# Nanobody mutations against a bacterial type-5 uracil-DNA glycosylase

Target, type-5 uracil-DNA glycosylase: MQKLNQKIIACERCPRLRRYCKEIATEKRRAFSHDIYWGKPVPNFGDSKAEIIVVGLAPAAHGGNRTGRMFTGDRSGDWLYRALYKAGFANQSKCIDIKDGLKLKNCMVTTVNHCAPPNNKPLPQEILNCQEYLDKTILETKPKAMVALGAIAWNAIYDYFRRQDLAPSPKPKFAHGKSFLSRDRIFVVGSYHPSQQNTFTKRLTEEMLDSVFSLLQKQIT

Starting binder, a 119-residue nanobody: QVQLVESGGGLVQPGGSLRLSCAASGSTFYLHRMGWYRQAPGEQRESVASMNRPGIAEYADSVKGRFTISRDNAKNTVALQMNSLKPEDTAVYYCHARAYRGPTRLHYWGQGTQVTVSS

In silico complex, binder last:
Amino acid sequence: MQKLNQKIIACERCPRLRRYCKEIATEKRRAFSHDIYWGKPVPNFGDSKAEIIVVGLAPAAHGGNRTGRMFTGDRSGDWLYRALYKAGFANQSKCIDIKDGLKLKNCMVTTVNHCAPPNNKPLPQEILNCQEYLDKTILETKPKAMVALGAIAWNAIYDYFRRQDLAPSPKPKFAHGKSFLSRDRIFVVGSYHPSQQNTFTKRLTEEMLDSVFSLLQKQIT
Amino acid sequence: QVQLVESGGGLVQPGGSLRLSCAASGSTFYLHRMGWYRQAPGEQRESVASMNRPGIAEYADSVKGRFTISRDNAKNTVALQMNSLKPEDTAVYYCHARAYRGPTRLHYWGQGTQVTVSS
């Protein structure tokens, strides 16, 4: 895992994303004008021998791109790490920066893209360029279960299993609470992403997110 | 480009054993599936055994219980232990690897190594 994270941090495969992350790190948001932004590809966070992997979309421009840790420094992280704490996968719910003492227990957090994309929309080629890192994360962690945060993560996880000849057929459509079992018995459950839009509109509630982790815990016990 | 180099072929008596090895090299370092095909004279090339990166093996019915495939993902190598060999196993054995470039499925083949099972 440590060597994989070093390769992720050094990645230059997506020029548009690399330029955007660096521009945001220089320009900053007013609320963070005194911060030193990370501005690099954001590495995986958590337990390298975890039984569960949580897969998000990408770092936020002023979240993980600023703090250097997945889901850290924005609303989506506040929601995710609170749910992980309640489910026993984190030592605390507080997630501010890399010095806040947050450690994951039996959980790894990764994303489809490790660089913040403009408008939270990576290009198809950028998803493909980054695919290797997700694949290696799954292979090295050897999880029993996975959570897909949103449809893009769901599709990326399914495509990993398809490339390994382990995916169910036909492809299950993404929906909140939808699940499938890979042929090597890895349980995958979908959740709406805890984005600002989904959480402010109550498309995703904390109870809905907590239920996803409860279901996932039943699969690994 | 990926290059596959086989080794370990040869002549062996019925009931004998051989171990085939294959090493992958080149600019592609991520091979989703590696394995072995074989082709006897006048026959179509057929799948013998293959293994994905998680370590799940698939075997042709004709070789189950006699052949064992193994794979080292870090070294990009695959091996085939062939036991209880029969004259019907006589063929050229080809290393095969599968990768993806985006949505495109890519296939790589070795040059082949002869296996002859004869008294």
């Amino acid at each position: 895992m440590q060597k994989l994270n070093q390769k992720i941090i050094a990645c230059e495969r997506c020029p548009r994303l690399r330029r955007y992350c660096k521009e945001i790190a220089t320009e900053k948001r007013r609320a963070f004008s005194h911060d030193i932004y990370w501005g690099k590809p954001v590495p995986n966070f958590g337990d390298s021998k975890a039984e569960i992997i949580v897969v998000g979309l990408a770092p936020a421009a002023h979240g993980g791109n600023r703090t250097g840790r997945m889901f850290t420094g924005d609303r989506s992280g506040d929601w995710l790490y609170r749910a992980l704490y309640k489910a026993g996968f984190a030592n605390q719910s507080k997630c501010i920066d890399i010095k806040d003492g947050l450690k994951l227990k039996n959980c790894m957090v990764t994303t489809v893209n490790h660089c913040a994309p403009p408008n939270n929309k990576p290009l198809p080629q950028e998803i493909l360029n980054c695919q290797e890192y997700l694949d290696k994360t799954i292979l090295e962690t050897k999880p029993k279960a996975m959570v897909a945060l949103g449809a893009i993560a769901w599709n990326a996880i399914y495509d990993y299993f398809r490339r390994q000849d382990l995916a169910p057929s036909p492809k299950p459509k993404f929906a909140h609470g939808k699940s499938f079992l890979s042929r090597d018995r890895i349980f995958v459950v979908g959740s709406y992403h805890p984005s600002q839009q989904n959480t402010f509109t109550k498309r995703l509630t904390e109870e809905m997110l907590d239920s996803v982790f409860s279901l996932l815990q039943k699969q690994i016990t | 480009q990926v290059q596959l180099v086989e080794s370990g072929g040869g002549l062996v008596q019925p009931g004998g054993s051989l171990r085939l090895s294959c090493a992958a090299s080149g600019s592609t370092f991520y091979l989703h599936r590696m394995g072995w095909y074989r082709q006897a004279p006048g026959e179509q090339r057929e799948s013998v055994a293959s293994m994905n990166r998680p370590g799940i093996a698939e075997y042709a019915d004709s070789v189950k219980g006699r052949f064992t495939i193994s794979r080292d993902n870090a070294k990009n190598t695959v091996a085939l232990q062939m036991n209880s060999l029969k004259p019907e196993d006589t063929a050229v054995y080809y290393c095969h690897a599968r990768a993806y470039r985006g949505p495109t499925r890519l296939h790589y083949w070795g040059q082949g190594t002869q296996v002859t099972v004869s008294s």

The target site comprises helical residues L128, E132, D135, K136, L139, Y160 and R162–Q164, plus loop residues D165, L166 and D184. Numbering is sequential along each chain. All structures and binding effects are computed, and none is measured. Each round mutates the baseline, the best binder so far.

## Round 1

With F29->W + Y100->R, binding is expected to stay about level. In CDR1, W29 adds packing on target E132. In CDR3, R100 trades packing on target R163 for a like charge near R162, and binder R98 loses its hydrogen bond to the R163 backbone. These effects may cancel, and the baseline stands.

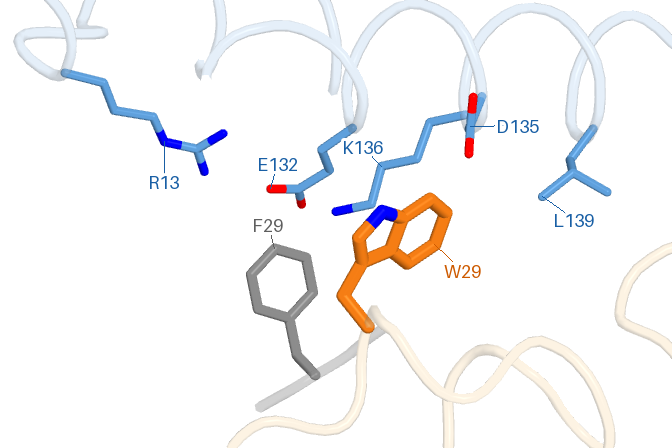
F29->W near target E132, D135 and K136, with the old side chain gray, the new one orange and target residues blue. Here and below, any dashes link polar atoms that lie close in one sampled model; the text follows the consensus of the predictions, so the two can differ.

## Round 2

Per the model, P54->E + R98->L probably impairs recognition severely, and is dropped. The variant cannot be placed reliably. It removes CDR2 proline packing on target L139, Q164 and L166, along with R98's salt bridge to D165 and hydrogen bond to the R163 backbone. Glutamate plausibly suits the leucine-lined patch poorly.

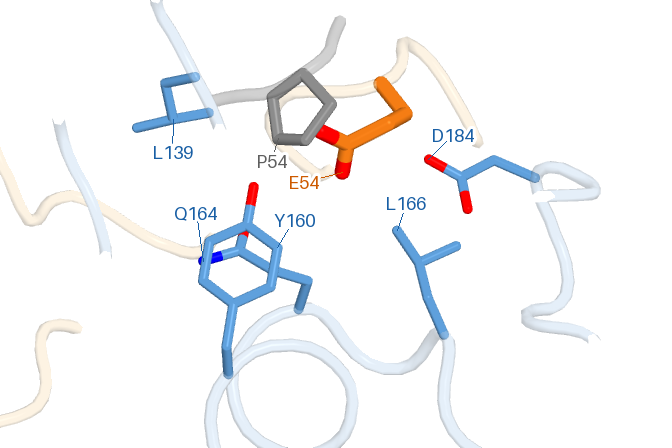
P54->E near target L139, Q164 and L166.

## Round 3

Under Y30->M + P54->Q, the predicted interface becomes much weaker, and the baseline stays. The binding geometry is again uncertain. Y30 originally rests on target D135 and K136, but the change shared with round 2 is a polar replacement for P54, suggesting that its compact, nonpolar ring matters.

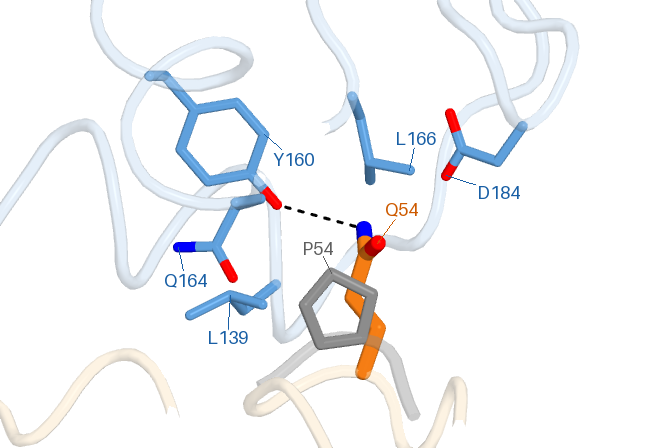
P54->Q near target L139, Q164 and L166.

## Round 4

The R53->Q + P103->S mutant shows greatly enhanced predicted binding and becomes the baseline. In CDR2, Q53 keeps arginine's packing on target L139 and adds side-chain and backbone hydrogen bonds to Q164, while binder H32 loses its own bond to Q164. P103 only grazed target L128, and S103 has no lasting contact. Amide pairing at position 53 is the likelier cause, though neither mutation is tested alone.

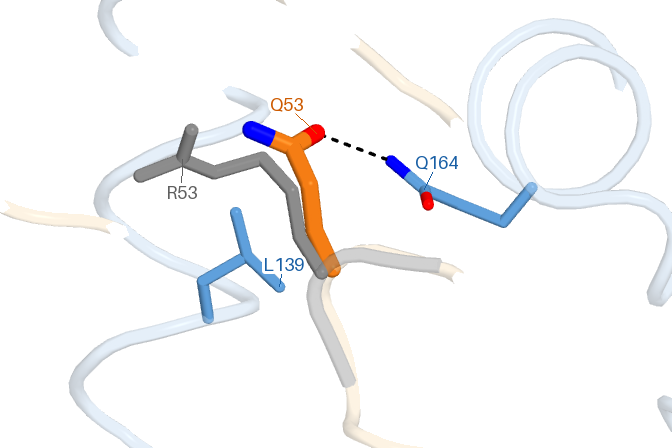
R53->Q beside target L139 and Q164.

## Round 5

With F29->L + H32->W, binding is expected to fall sharply, so neither is kept. L29 loses the packing on target E132 that F29 makes in this baseline. H32 lies against target R163, whereas W32 also reaches D135, Y160 and Q164. The wider contact brings no net benefit, perhaps because tryptophan crowds the site.

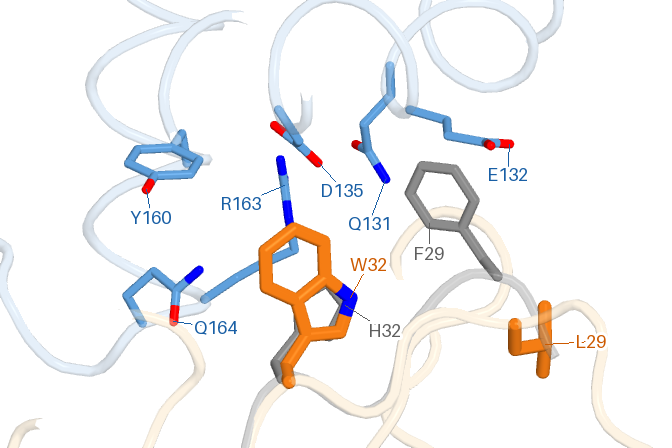
F29->L + H32->W near target E132, D135, Y160, R163 and Q164.

## Round 6

The model suggests that Q53->Y + R101->Y greatly impairs recognition, leaving the baseline in place. Y53 still packs on target L139 but loses both hydrogen bonds to Q164. Binder Y30 picks up L139 packing and a Q164 bond, apparently without compensating. Neither residue at CDR3 position 101 makes a stable contact.

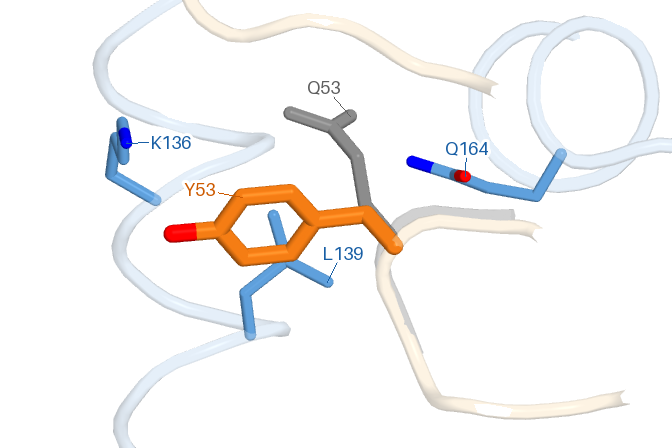
Q53->Y near target K136, L139 and Q164.

## Round 7

Under P54->S + Y100->G, the modelled interface becomes much weaker, and the pair is discarded. S54 merely brushes the target patch around L139 and Q164 where proline packed, and G100 scarcely reaches R163, against which tyrosine lay. The binder shifts, and its G102 backbone bonds to target Q131. Trimming both side chains probably removes too much support.

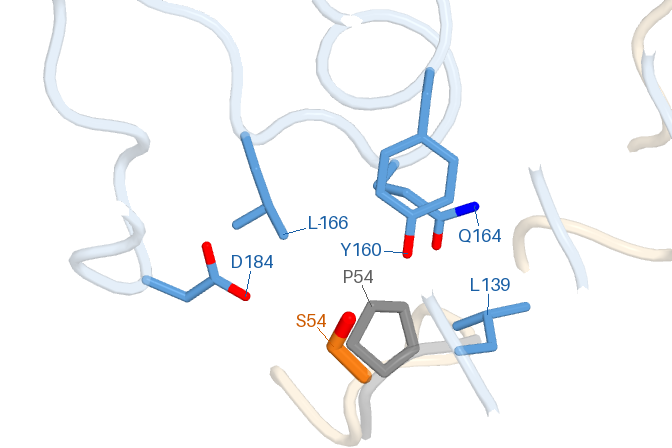
P54->S among target L139, Y160, Q164, L166 and D184.

## Round 8

The Q53->Y + E58->K mutant has greatly diminished predicted binding and is not retained. CDR2 residue 58 goes from no regular contact to grazing target D165. Y53 again forfeits the bonds to target Q164, despite new contacts from binder Y30 and G102. The repetition points to position 53.

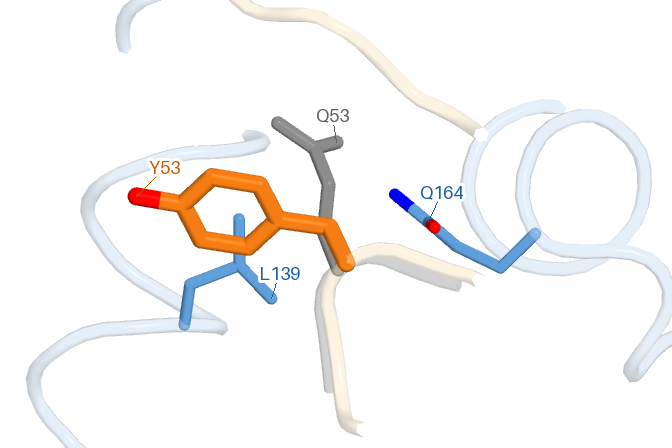
Q53->Y beside target L139 and Q164.

## Round 9

With R33->K + Y100->N, binding is expected to hold roughly steady, and the baseline is unchanged. K33 preserves CDR1's salt bridge to target D165, and N100 still packs on R163. Binder R105 also pairs with D165, while the G102 backbone bonds to target R162. Neither arginine at 33 nor an aromatic ring at 100 appears essential.

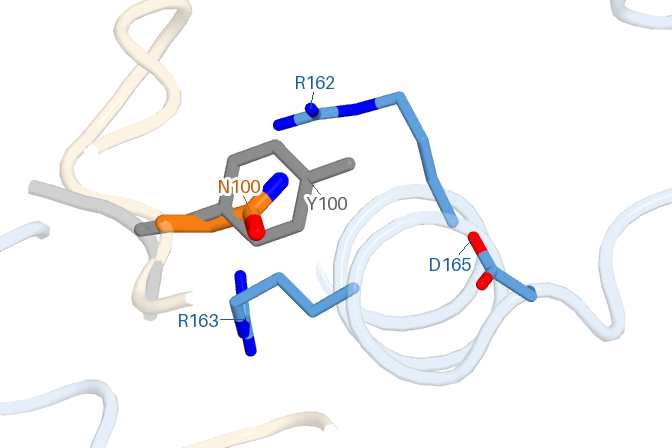
Y100->N near target R162, R163 and D165.

## Round 10

Per the model, N52->T + P54->S probably weakens recognition greatly, and is set aside. In CDR2, T52 keeps packing on target Q164 but loses asparagine's hydrogen bond to its backbone. S54 again only skims the patch around target L139. Either loss could loosen the loop's hold.

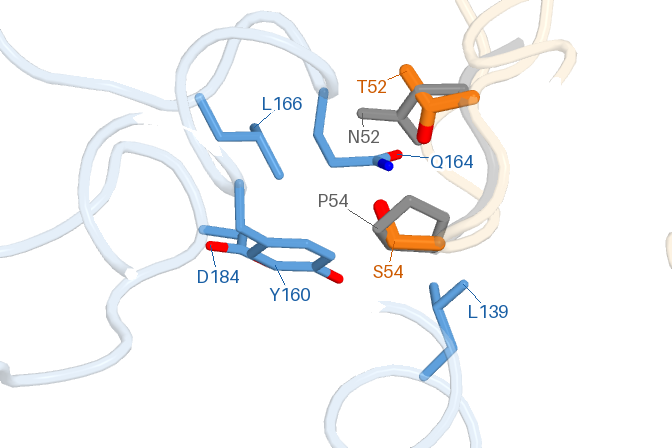
N52->T + P54->S near target L139, Q164 and L166.

## Round 11

Under Y30->R + Q53->Y, the computed interface becomes far weaker, so the baseline holds. R30 exchanges packing on target K136 for a salt bridge with D135. Y53 once more retains only L139 packing, and the new charge pair apparently cannot offset the missing Q164 bonds.

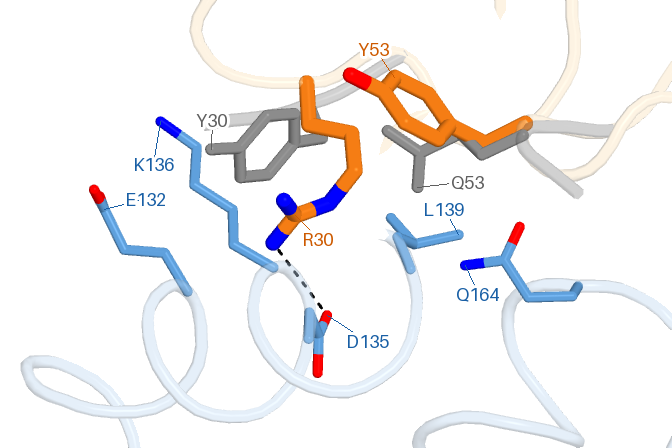
Y30->R + Q53->Y near target D135, K136, L139 and Q164.

## Round 12

The Y30->G + R98->A mutant roughly preserves predicted binding and does not replace the baseline. Packing on target K136 and R98's salt bridge to D165 both disappear. Binder R105 now pairs with D165 and may stand in for R98. This tolerance further implicates position 54 in rounds 2 and 3.

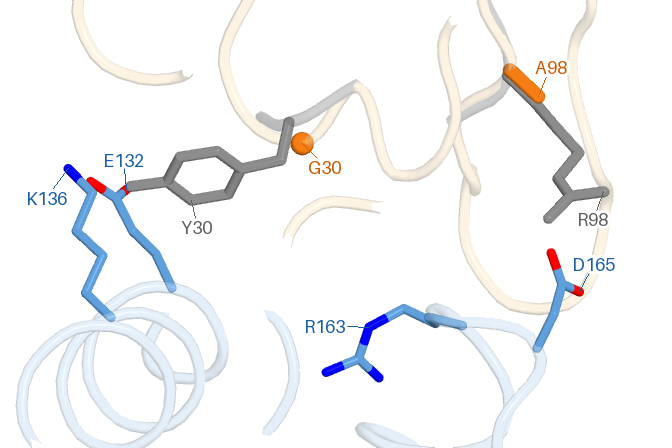
Y30->G + R98->A near target K136, R163 and D165.

## Round 13

With N52->K + Y100->K, binding is expected to drop steeply, and both are discarded. No dependable placement emerges to explain why. The mutations remove N52's bond to the target Q164 backbone and Y100's packing on R163. Since arginine is tolerated at 100 in round 1, lysine at 52 is the stronger suspect.

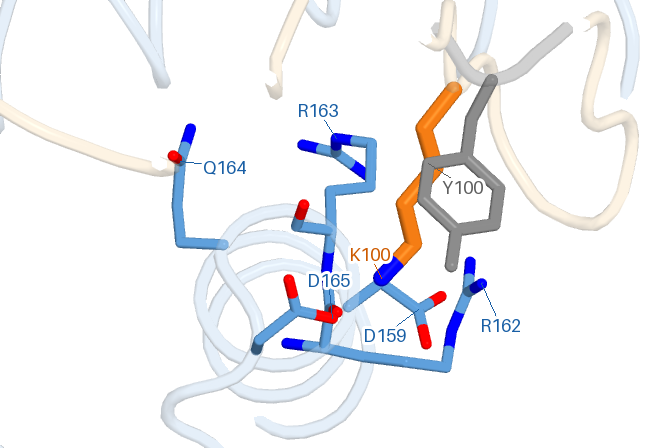
Y100->K laid onto the earlier design's pose, near target R162 and R163.

## Round 14

According to the model, H32->P + Q53->K probably impairs recognition severely, and the baseline remains. P32 reduces packing on target R163 to a light touch. K53 keeps L139 packing but, like tyrosine, loses both Q164 bonds. Binder Y30 bonds to Q164 instead, again without apparent rescue.

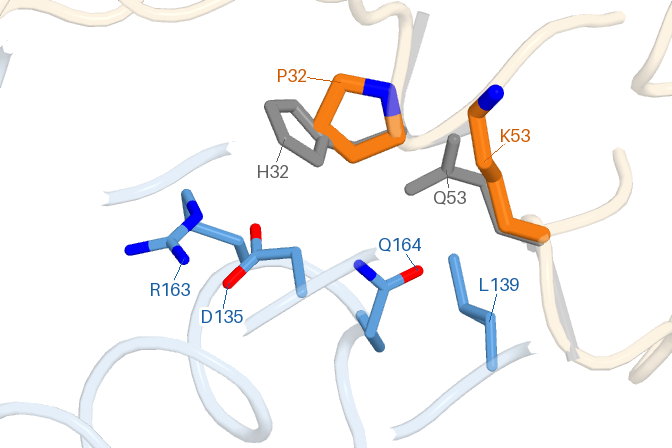
H32->P + Q53->K near target L139, R163 and Q164.

## Round 15

Under F29->Y + H32->S, the predicted interface becomes stronger, and the variant is carried forward. Y29 packs on target E132 as phenylalanine did. S32 keeps the R163 packing and adds a hydrogen bond to that residue's backbone. A short hydroxyl side chain plausibly fits closer than histidine, although the two mutations are not separated.

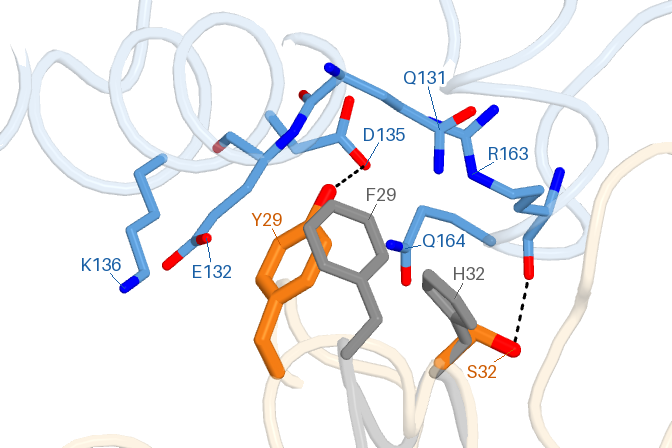
F29->Y + H32->S near target E132, R163 and Q164.

## Round 16

The Y30->L + S32->T mutant shows enhanced predicted binding and becomes the baseline. Y30 by now only brushes target L128 and Q131, whereas L30 packs on E132, D135 and K136, probably against their aliphatic portions. T32 retains serine's packing and hydrogen bond at target R163, while binder Y29 leaves E132. Leucine's packing may explain the gain, but threonine could contribute.

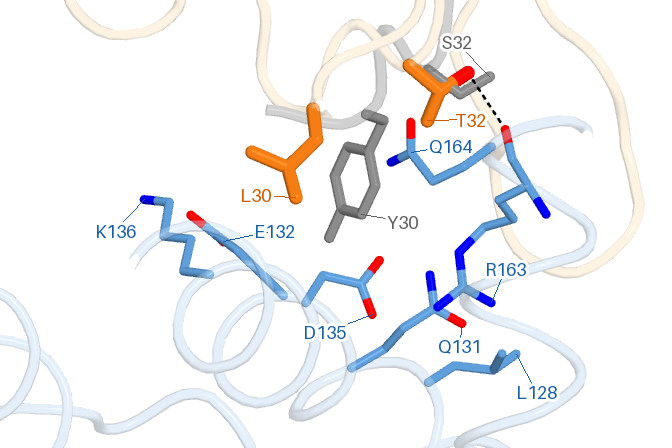
Y30->L + S32->T near target E132, D135, K136 and R163.

## Final design and target preferences

Best design overall: QVQLVESGGGLVQPGGSLRLSCAASGSTYLLTRMGWYRQAPGEQRESVASMNQPGIAEYADSVKGRFTISRDNAKNTVALQMNSLKPEDTAVYYCHARAYRGSTRLHYWGQGTQVTVSS

It carries F29->Y + Y30->L + H32->T + R53->Q + P103->S. Its interface is modelled with confidence, and its predicted binding is far better than the starting design's.

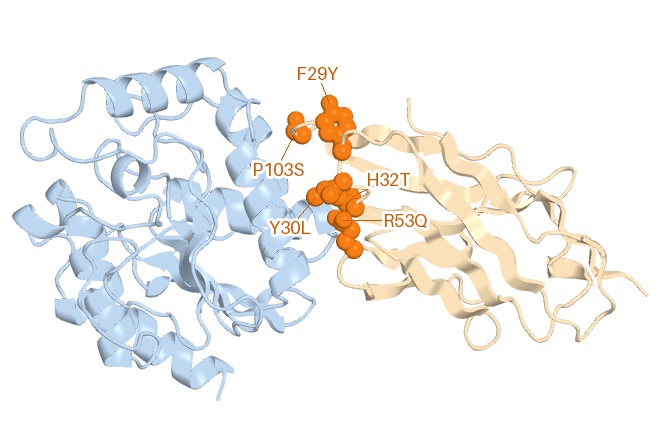
The final complex, with the target pale blue, the binder pale orange and side chains that differ from the start as orange spheres.

The predictions favor a CDR2 built around target Q164. Binder N52 bonds to its backbone, Q53 bonds to it twice and packs on L139, and P54 covers L139, Q164 and L166. In CDR1, they favor serine or threonine at 32, bonded to the target R163 backbone, and leucine at 30 against E132, D135 and K136.

Target D165 appears to want positive partners, supplied by binder R33 and R98, with K33 or R105 as possible substitutes. Binder Y100 packs on target R163, though asparagine can also serve.

The predictions argue against tyrosine or lysine at binder position 53, polar replacements at 54, threonine or lysine at 52, and tryptophan or proline at 32. Because every mutation is tested in a pair, these preferences are inferences, best supported at positions 53 and 54.